The target was the nif-specific ferredoxin III of Vulcanococcus limneticus.

Target sequence: MTLMTTQALTALTFGGNSWTPQFVQSIDQSLCIGCGRCFKSCGRSVLMLRCLDEEGQLIASDDEEDEEYERKVMTIAAQQHCIGCQSCLRACPKNCLSHAPLSL

Starting minibinder sequence: SPPPPATPPPDAGDAIMVGAKGNKYKIILGDKPVMANSKKEALKGVRKMAKDIKDKKYREKMIEVLRRMLEMPHVSEQQREVIREIIRILAQ

Modelled complex:
Amino acid sequence: MTLMTTQALTALTFGGNSWTPQFVQSIDQSLCIGCGRCFKSCGRSVLMLRCLDEEGQLIASDDEEDEEYERKVMTIAAQQHCIGCQSCLRACPKNCLSHAPLSL
Amino acid sequence: SPPPPATPPPDAGDAIMVGAKGNKYKIILGDKPVMANSKKEALKGVRKMAKDIKDKKYREKMIEVLRRMLEMPHVSEQQREVIREIIRILAQ
Repeated sequence: MTLMTTQALTALTFGGNSWTPQFVQSIDQSLCIGCGRCFKSCGRSVLMLRCLDEEGQLIASDDEEDEEYERKVMTIAAQQHCIGCQSCLRACPKNCLSHAPLSL
Repeated sequence: SPPPPATPPPDAGDAIMVGAKGNKYKIILGDKPVMANSKKEALKGVRKMAKDIKDKKYREKMIEVLRRMLEMPHVSEQQREVIREIIRILAQ
């Protein structure tokens, strides 16, 4: 039972604004078009573009015969580098990224 | 008072964040994150970051923001202890 929202993370900007930071949690690969805009917008090595085969499986990066791929998708490579700025959300044309507050 | 909004303000890239619950800590000073599984480890990360923050005006601004954090509602005592330690480190 949730009796009260308890803030485990407190955030304040230099201008005195508070908000609840939203950190990247997941990417809906069925919506992703592999455009890379979120990766370029982030710049913190949080995200990595990967290839999927026709069966929806990630192709190992060192397998050149399997470089024939169905499509590219963005993945979360290092969530721990995320600072909750949500630039990736604003960059995505397909709204495939999900964000949530940090749970400690 | 009501919880802060989820929508990031225009200056979200210039922010301080302090999270503390149990043995888990998350600290963001501007664009530099620290995650740790103890208070000691967290503050060690802050000291390392502080060595790279040498501009006195920038440090004073961070201290000002951290002091305002201490006045915010729903800040836990565990968070307050970390905030006070960060202020101490930045003031050195």

All structures and all gains, losses and ties in binding described here were computed, not measured.

## Round 1: The third strand

Pro33Val/Met35Asp altered the binder's third strand, where Pro33 grazed target Gln80 and Met35 had no lasting contact. Predicted binding was improved, and this became the best design so far.

Val33 lightly touched the target from Gln80 to Ile83, and Asp35 brushed target Gln80. Elsewhere, binder His74 and Gln79 gained hydrogen bonds to the target's N-terminal backbone. Valine suits a strand better than proline and may have steadied this edge, although neither change was tested alone.

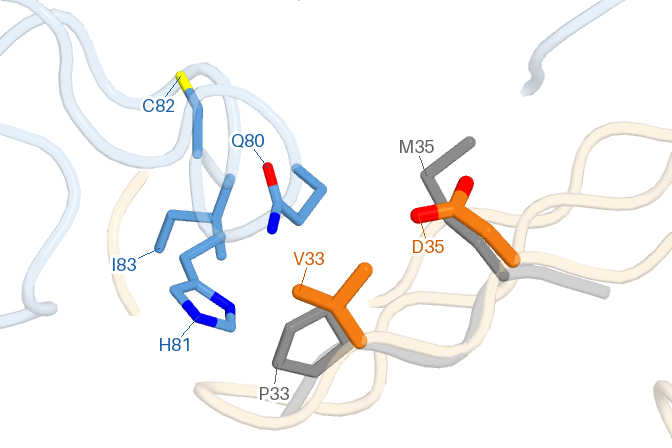
Pro33Val/Met35Asp, with old side chains in gray, new ones in orange, and target Gln80, His81, Cys82 and Ile83 in blue. These views use one predicted model apiece and draw its polar contacts as dashes; only those that persist from model to model count as bonds in the text.

## Round 2: The N-terminus and second helix

In Ser1Arg/Met69Leu, the binder's terminal serine had skimmed target Met4, while its helical methionine had packed against target Thr10 and Ala11. Predicted binding was essentially unchanged, and the pair was not kept.

Arg1 found no steady partner, and Leu69 rested on target Leu12. One hydrophobic contact apparently substituted for another.

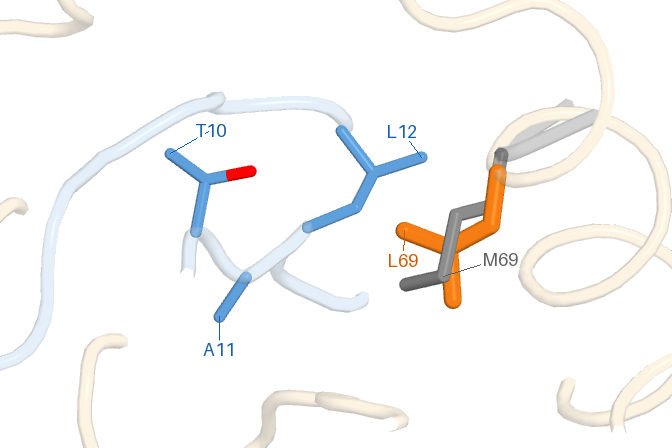
Met69Leu beside target Thr10, Ala11 and Leu12.

## Round 3: A valine and two basic residues

Val33Asn/Lys61Phe/Arg68Lys replaced the binder's new strand valine and two residues of its second helix. Lys61 had packed against target Phe14 and hydrogen-bonded to its backbone, and Arg68 had leaned on target Leu12. The combination was predicted to impair binding and was dropped.

Asn33 reached only target Gln80, Phe61 kept the packing without the hydrogen bond, and Lys68 scarcely met target Leu12. A phenyl ring cannot replace lysine's donor group, but any of these losses could have mattered.

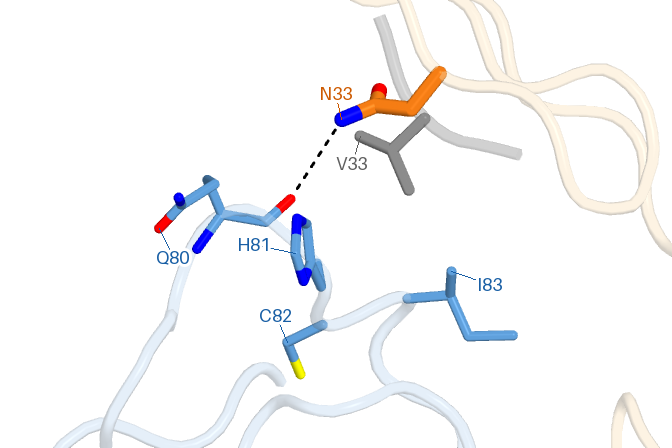
Val33Asn beside target Gln80, His81, Cys82 and Ile83.

## Round 4: Positions 8 and 35

Pro8Arg/Asp35Thr replaced a proline in the binder's N-terminal loop, which lay against target Gln86, and the strand aspartate near target Gln80. Predicted binding was reduced, so neither change stayed.

Thr35 packed against target Gln80 and bonded to its backbone, but Arg8 only grazed target Arg90. Binder Pro4 and Pro5 also lost their hydrogen bonds to target Thr20. Removing a rigid proline may have loosened the loop enough to outweigh the strand's gains.

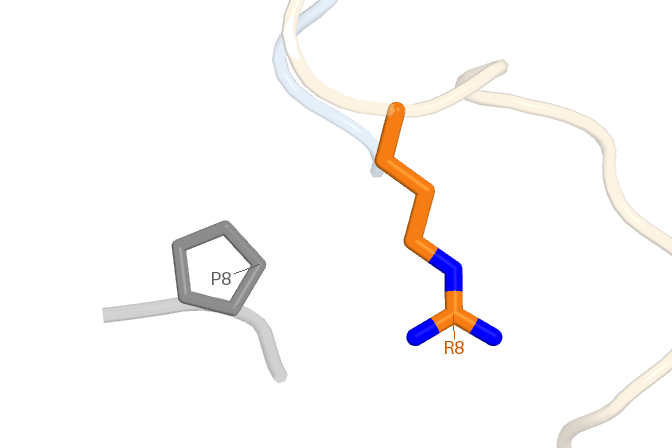
Pro8Arg, with the old binder laid onto the new pose and no target residue near enough to draw.

## Round 5: Three small residues

Pro4Ala/Ala20Leu/Ser76Ala came next. In the binder's loops, Pro4 had packed against target Gln7, Ser18 and Trp19, and Ser76 had brushed target Thr6. In its first strand, Ala20 had begun the run backbone-bonded to target Ala8. These changes were predicted to destabilize the complex and were discarded.

Ala4 kept its backbone bond to target Thr20 but lost the Gln7 contact. Leu20 only skimmed target Ala8 and Leu104, and Ala76 had no steady partner. A floppier loop or the added bulk at position 20 could have been responsible.

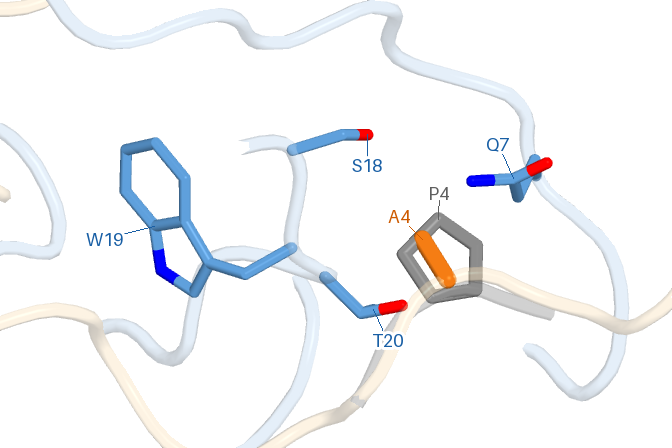
Pro4Ala beside target Gln7, Ser18, Trp19 and Thr20.

## Round 6: Two loop positions

Asp14Glu/Ser76Ala repeated the change near target Thr6 and lengthened binder Asp14, which packed against target Phe14 and shared a backbone hydrogen bond with it. Predicted binding stayed about level, and the best design so far stood.

Glu14 preserved both interactions, as might be expected when a bond uses the main chain. Binder His74 lost its bonds to target Thr5 and Gln7 at no evident cost. This suggested that those bonds were dispensable and that Ser76Ala was not the main liability in round 5.

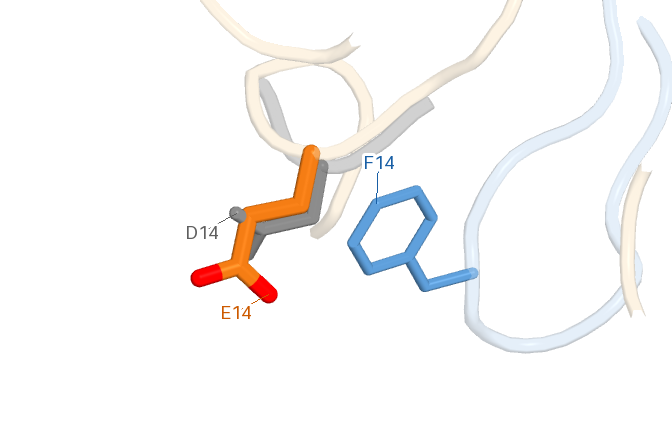
Asp14Glu beside target Phe14.

## Round 7: An aspartate and two methionines

Asp31Thr/Met62Tyr/Met72Val involved a binder loop aspartate grazing target Arg44, a helical methionine on target Phe14, and a loop methionine on target Thr10 and Leu12. The set was predicted to diminish binding and was rejected.

Each new residue kept its predecessor's partners, so the direct contacts did not explain the result. Indirect effects were possible, since binder Asp11 lost its hydrogen bond to target Asn17.

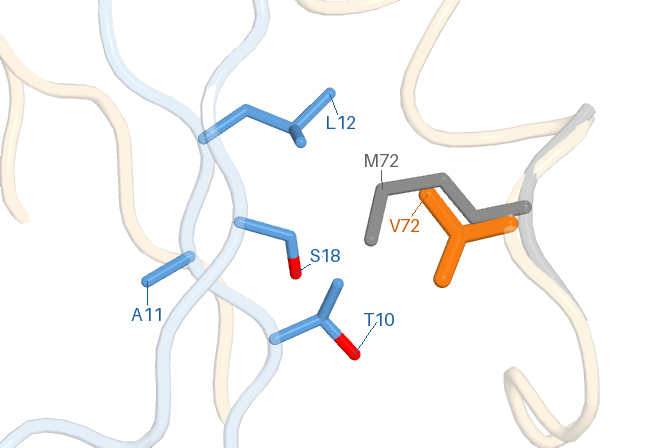
Met72Val beside target Thr10, Ala11, Leu12 and Ser18.

## Round 8: Three polar residues

Asp11Glu/Asp31Glu/Gln79Ile again included the binder position near target Arg44. Loop residue Asp11 had hydrogen-bonded to target Thr13, Asn17 and the Gly15 backbone. Gln79, in the binder's third helix, had bonded to target Thr10 and the backbone of Gln7 and Ala8. Predicted binding was reduced, and the changes were abandoned.

Glu11 lost steady contact, Glu31 remained marginal, and Ile79 traded hydrogen bonds for packing against target Ala8 and Leu9. The polar networks probably depended on aspartate's shorter reach and glutamine's amide.

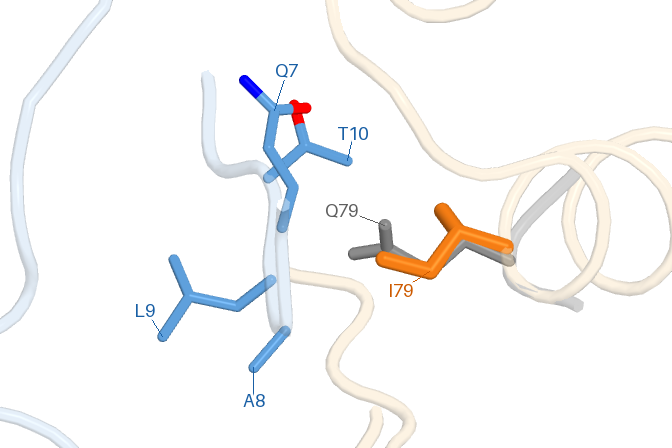
Gln79Ile beside target Gln7, Ala8, Leu9 and Thr10.

## Round 9: Loop, strand and helix

Pro5His/Met17Trp/Val65Phe introduced three aromatic side chains into the binder. Loop residue Pro5 had shared a backbone bond with target Thr20, strand residue Met17 had nestled among target Leu9, Ala11, Trp19 and Pro21, and helical Val65 had touched target Leu12 and Phe14. Predicted binding was greatly reduced, and the variant was set aside.

The binder could not be placed reliably, leaving its new contacts unknown. Crowding by rigid rings, perhaps especially at position 17, was a plausible but untested cause.

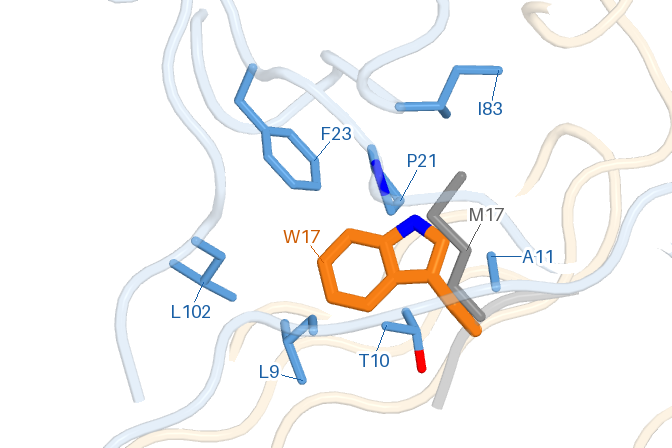
Met17Trp with target Leu9, Thr10, Ala11, Pro21, Phe23, Ile83 and Leu102.

## Round 10: Positions 12, 28 and 79

Before Ala12Asn/Ile28Lys/Gln79Ala, the binder's loop alanine sat against target Trp19 and Cys85, its second-strand isoleucine against target Phe23 and Ile83, and its helical glutamine bonded to target Gln7, Ala8 and Thr10. The trio was predicted to impair binding severely and went no further.

Asn12 and Ala79 made no lasting contacts, while Lys28 bonded to the backbone of target Gln80. Putting polar groups at two hydrophobic sites while removing the glutamine's bonds probably compounded the damage.

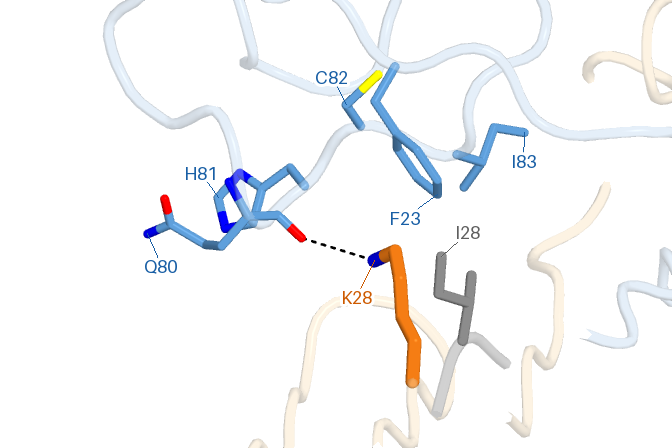
Ile28Lys beside target Phe23, Gln80, His81, Cys82 and Ile83.

## Round 11: The loop between helices

Met72Leu/His74Met replaced binder Met72, which lay on target Thr10 and Leu12, and His74, which touched target Met4 and bonded to the backbone of Thr5 and Gln7. The pair left predicted binding about unchanged and was not adopted.

Both new residues made only glancing contacts, while binder Val75 gained packing against target Thr10. This loop appeared tolerant of rearrangement.

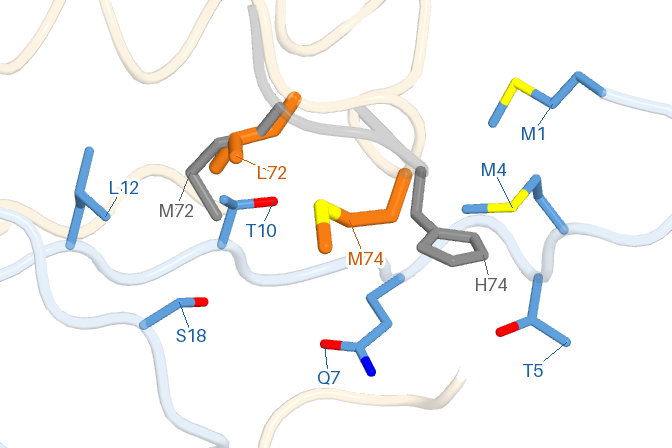
Met72Leu/His74Met with target Met1, Met4, Thr5, Gln7, Thr10, Leu12 and Ser18.

## Round 12: A glycine and an arginine

Gly30Leu/Arg68Glu changed a binder loop glycine just within reach of target Ile83 and the helical arginine on target Leu12. The predicted effect on binding was neutral, so the best design so far remained.

Leu30 reached target Phe14 without evident benefit, and Glu68 still packed against target Leu12. Position 68 probably contributed through its aliphatic stem more than its charge.

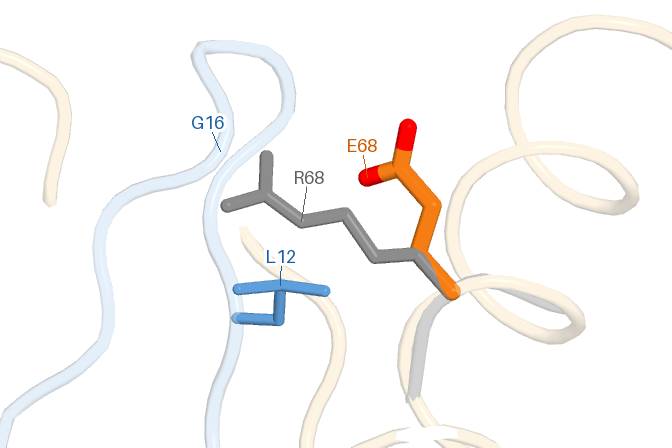
Arg68Glu beside target Leu12 and Gly16.

## Round 13: The first strand and preceding loop

Pro9Met/Ile16Trp/Lys21Met replaced a binder loop proline lying on target Asn17 and Trp19, plus two strand residues. Ile16 had paired with the backbone of target Leu12 and touched Phe14, and Lys21 had rested on target Leu104. The changes were predicted to destabilize the complex strongly and were dropped.

No trustworthy binding arrangement emerged. Tryptophan might have disrupted the strand pairing, or the loop might have needed proline's stiffness, but neither idea could be checked.

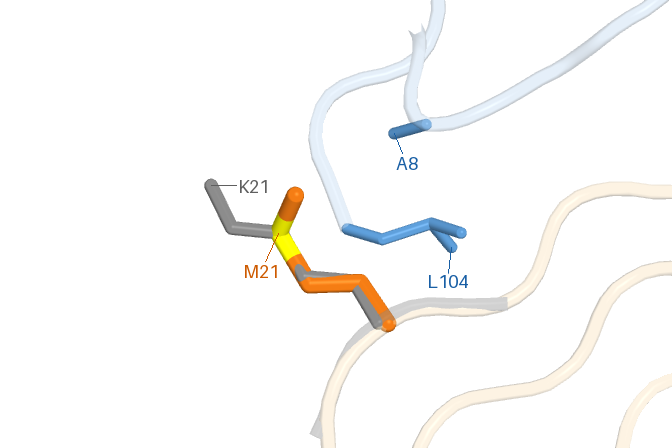
Lys21Met near target Ala8 and Leu104, with the variant laid onto the earlier design's pose.

## Round 14: The N-terminal loop

Pro9Ala/Asp11Tyr revisited the binder proline on target Asn17 and Trp19 and the aspartate bonded to target Thr13, Gly15 and Asn17. Predicted binding was reduced, and both original residues stayed.

Ala9 shifted to target Cys85, Tyr11 found no steady partner, and binder Pro4 lost its hold on target Ser18, Trp19 and Thr20. As in round 8, replacing Asp11 coincided with a rearranged loop, suggesting an anchoring role.

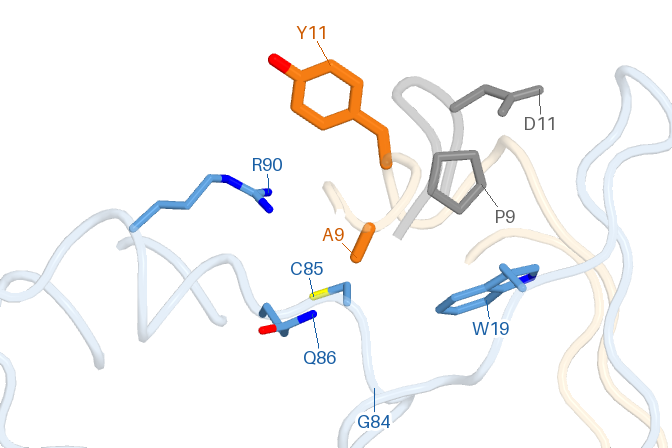
Pro9Ala/Asp11Tyr near target Trp19, Gly84, Cys85, Gln86 and Arg90, with the old binder laid onto the new pose.

## Round 15: Neighboring loop residues

Ala12Val/Gly13Ala enlarged the binder alanine on target Trp19 and Cys85 and the glycine skirting target Arg44, Ile83 and Cys85. Binding was predicted to be much the same, and the pair was not carried forward.

Val12 kept both partners, while Ala13 brushed only target Arg44. Position 12 seemed to have room for a slightly larger nonpolar group.

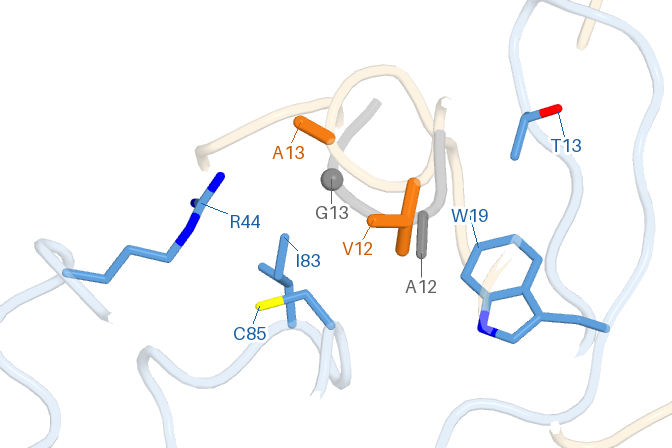
Ala12Val/Gly13Ala beside target Thr13, Trp19, Arg44, Ile83 and Cys85.

## Round 16: One face of the second helix

Tyr58Phe/Val65Met/Met69Phe ran along the binder's second helix. Tyr58 had touched target Phe14, Val65 target Leu12 and Phe14, and Met69 target Thr10 and Ala11. Together they were predicted to boost binding, and the variant became the best design so far.

Phe58 and Met65 kept the same partners, while Phe69 lightly touched the target from Thr10 to Leu12. Binder Met17 exchanged target Trp19 for Phe23, and binder Val33 settled against target His81. A better overall hydrophobic fit was a likely reason, though no single change could be credited.

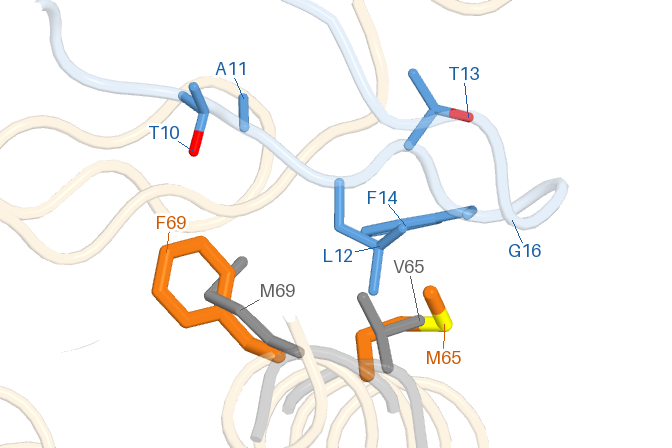
Val65Met/Met69Phe beside target Thr10, Ala11, Leu12, Thr13, Phe14 and Gly16.

## Round 17: Positions 16, 65 and 69

Ile16Val/Met65Val/Phe69Met shortened the binder strand residue paired with target Leu12 and reversed two helix changes facing target Thr10, Ala11, Leu12 and Phe14. Predicted binding was reduced, so the variant was not kept.

Val16 retained the backbone bond, Val65 kept the same partners, and Met69 again packed against target Thr10 and Ala11. Because binder Phe58 remained, the result hinted that Met65, Phe69 or both had helped, although Ile16Val could also have caused the decline.

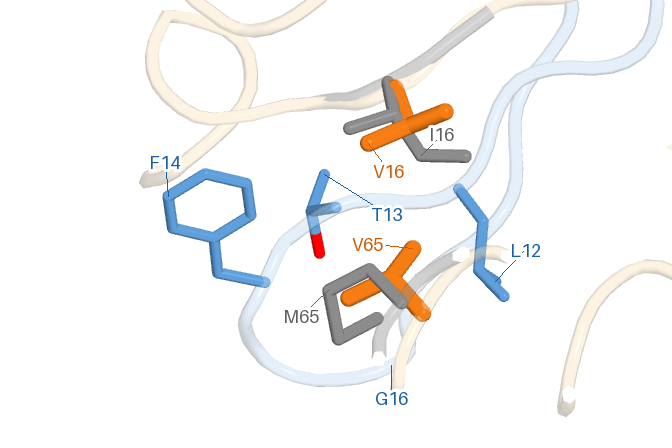
Ile16Val/Met65Val beside target Leu12, Thr13, Phe14 and Gly16.

## What the predictions favored

The best design overall came from round 16 and carried Pro33Val/Met35Asp/Tyr58Phe/Val65Met/Met69Phe. Its predicted binding was greatly improved over the start, and its interface was modelled with confidence.

Final sequence: SPPPPATPPPDAGDAIMVGAKGNKYKIILGDKVVDANSKKEALKGVRKMAKDIKDKKFREKMIEMLRRFLEMPHVSEQQREVIREIIRILAQ

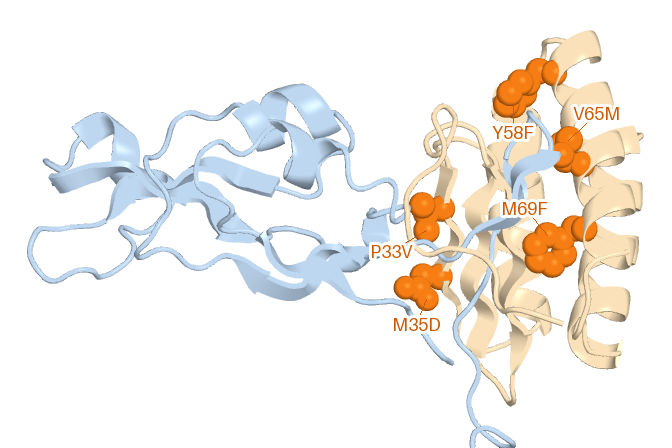
The final complex, with the target pale blue, the binder pale orange, and side chains that differ from the start as orange spheres.

The predictions favored a binder that paired its backbone with target Leu12 and Phe14, through positions 16 and 14, and covered those side chains with a largely hydrophobic surface. Binder Phe58, Met62, Met65 and Met72 supplied that cover, with Phe69 alongside and Lys61 adding a hydrogen bond. Nonpolar binder residues at 17 and 28 met target Phe23 and its surroundings, while Val33, introduced with Asp35, suited the edge near target His81.

Around target Trp19, the preferred binder loop kept its prolines at 4, 5, 8 and 9, a short hydrogen-bonding aspartate at 11, and a small nonpolar residue at 12. Binder positions 1, 14, 30 and 74 appeared more forgiving.

The predictions disfavored combinations that removed those prolines, replaced binder Asp11 or Gln79, put polar groups at 12, 28 or 33, or placed tryptophan at 16 or 17. Since every round combined changes, these preferences for individual positions remained inferences.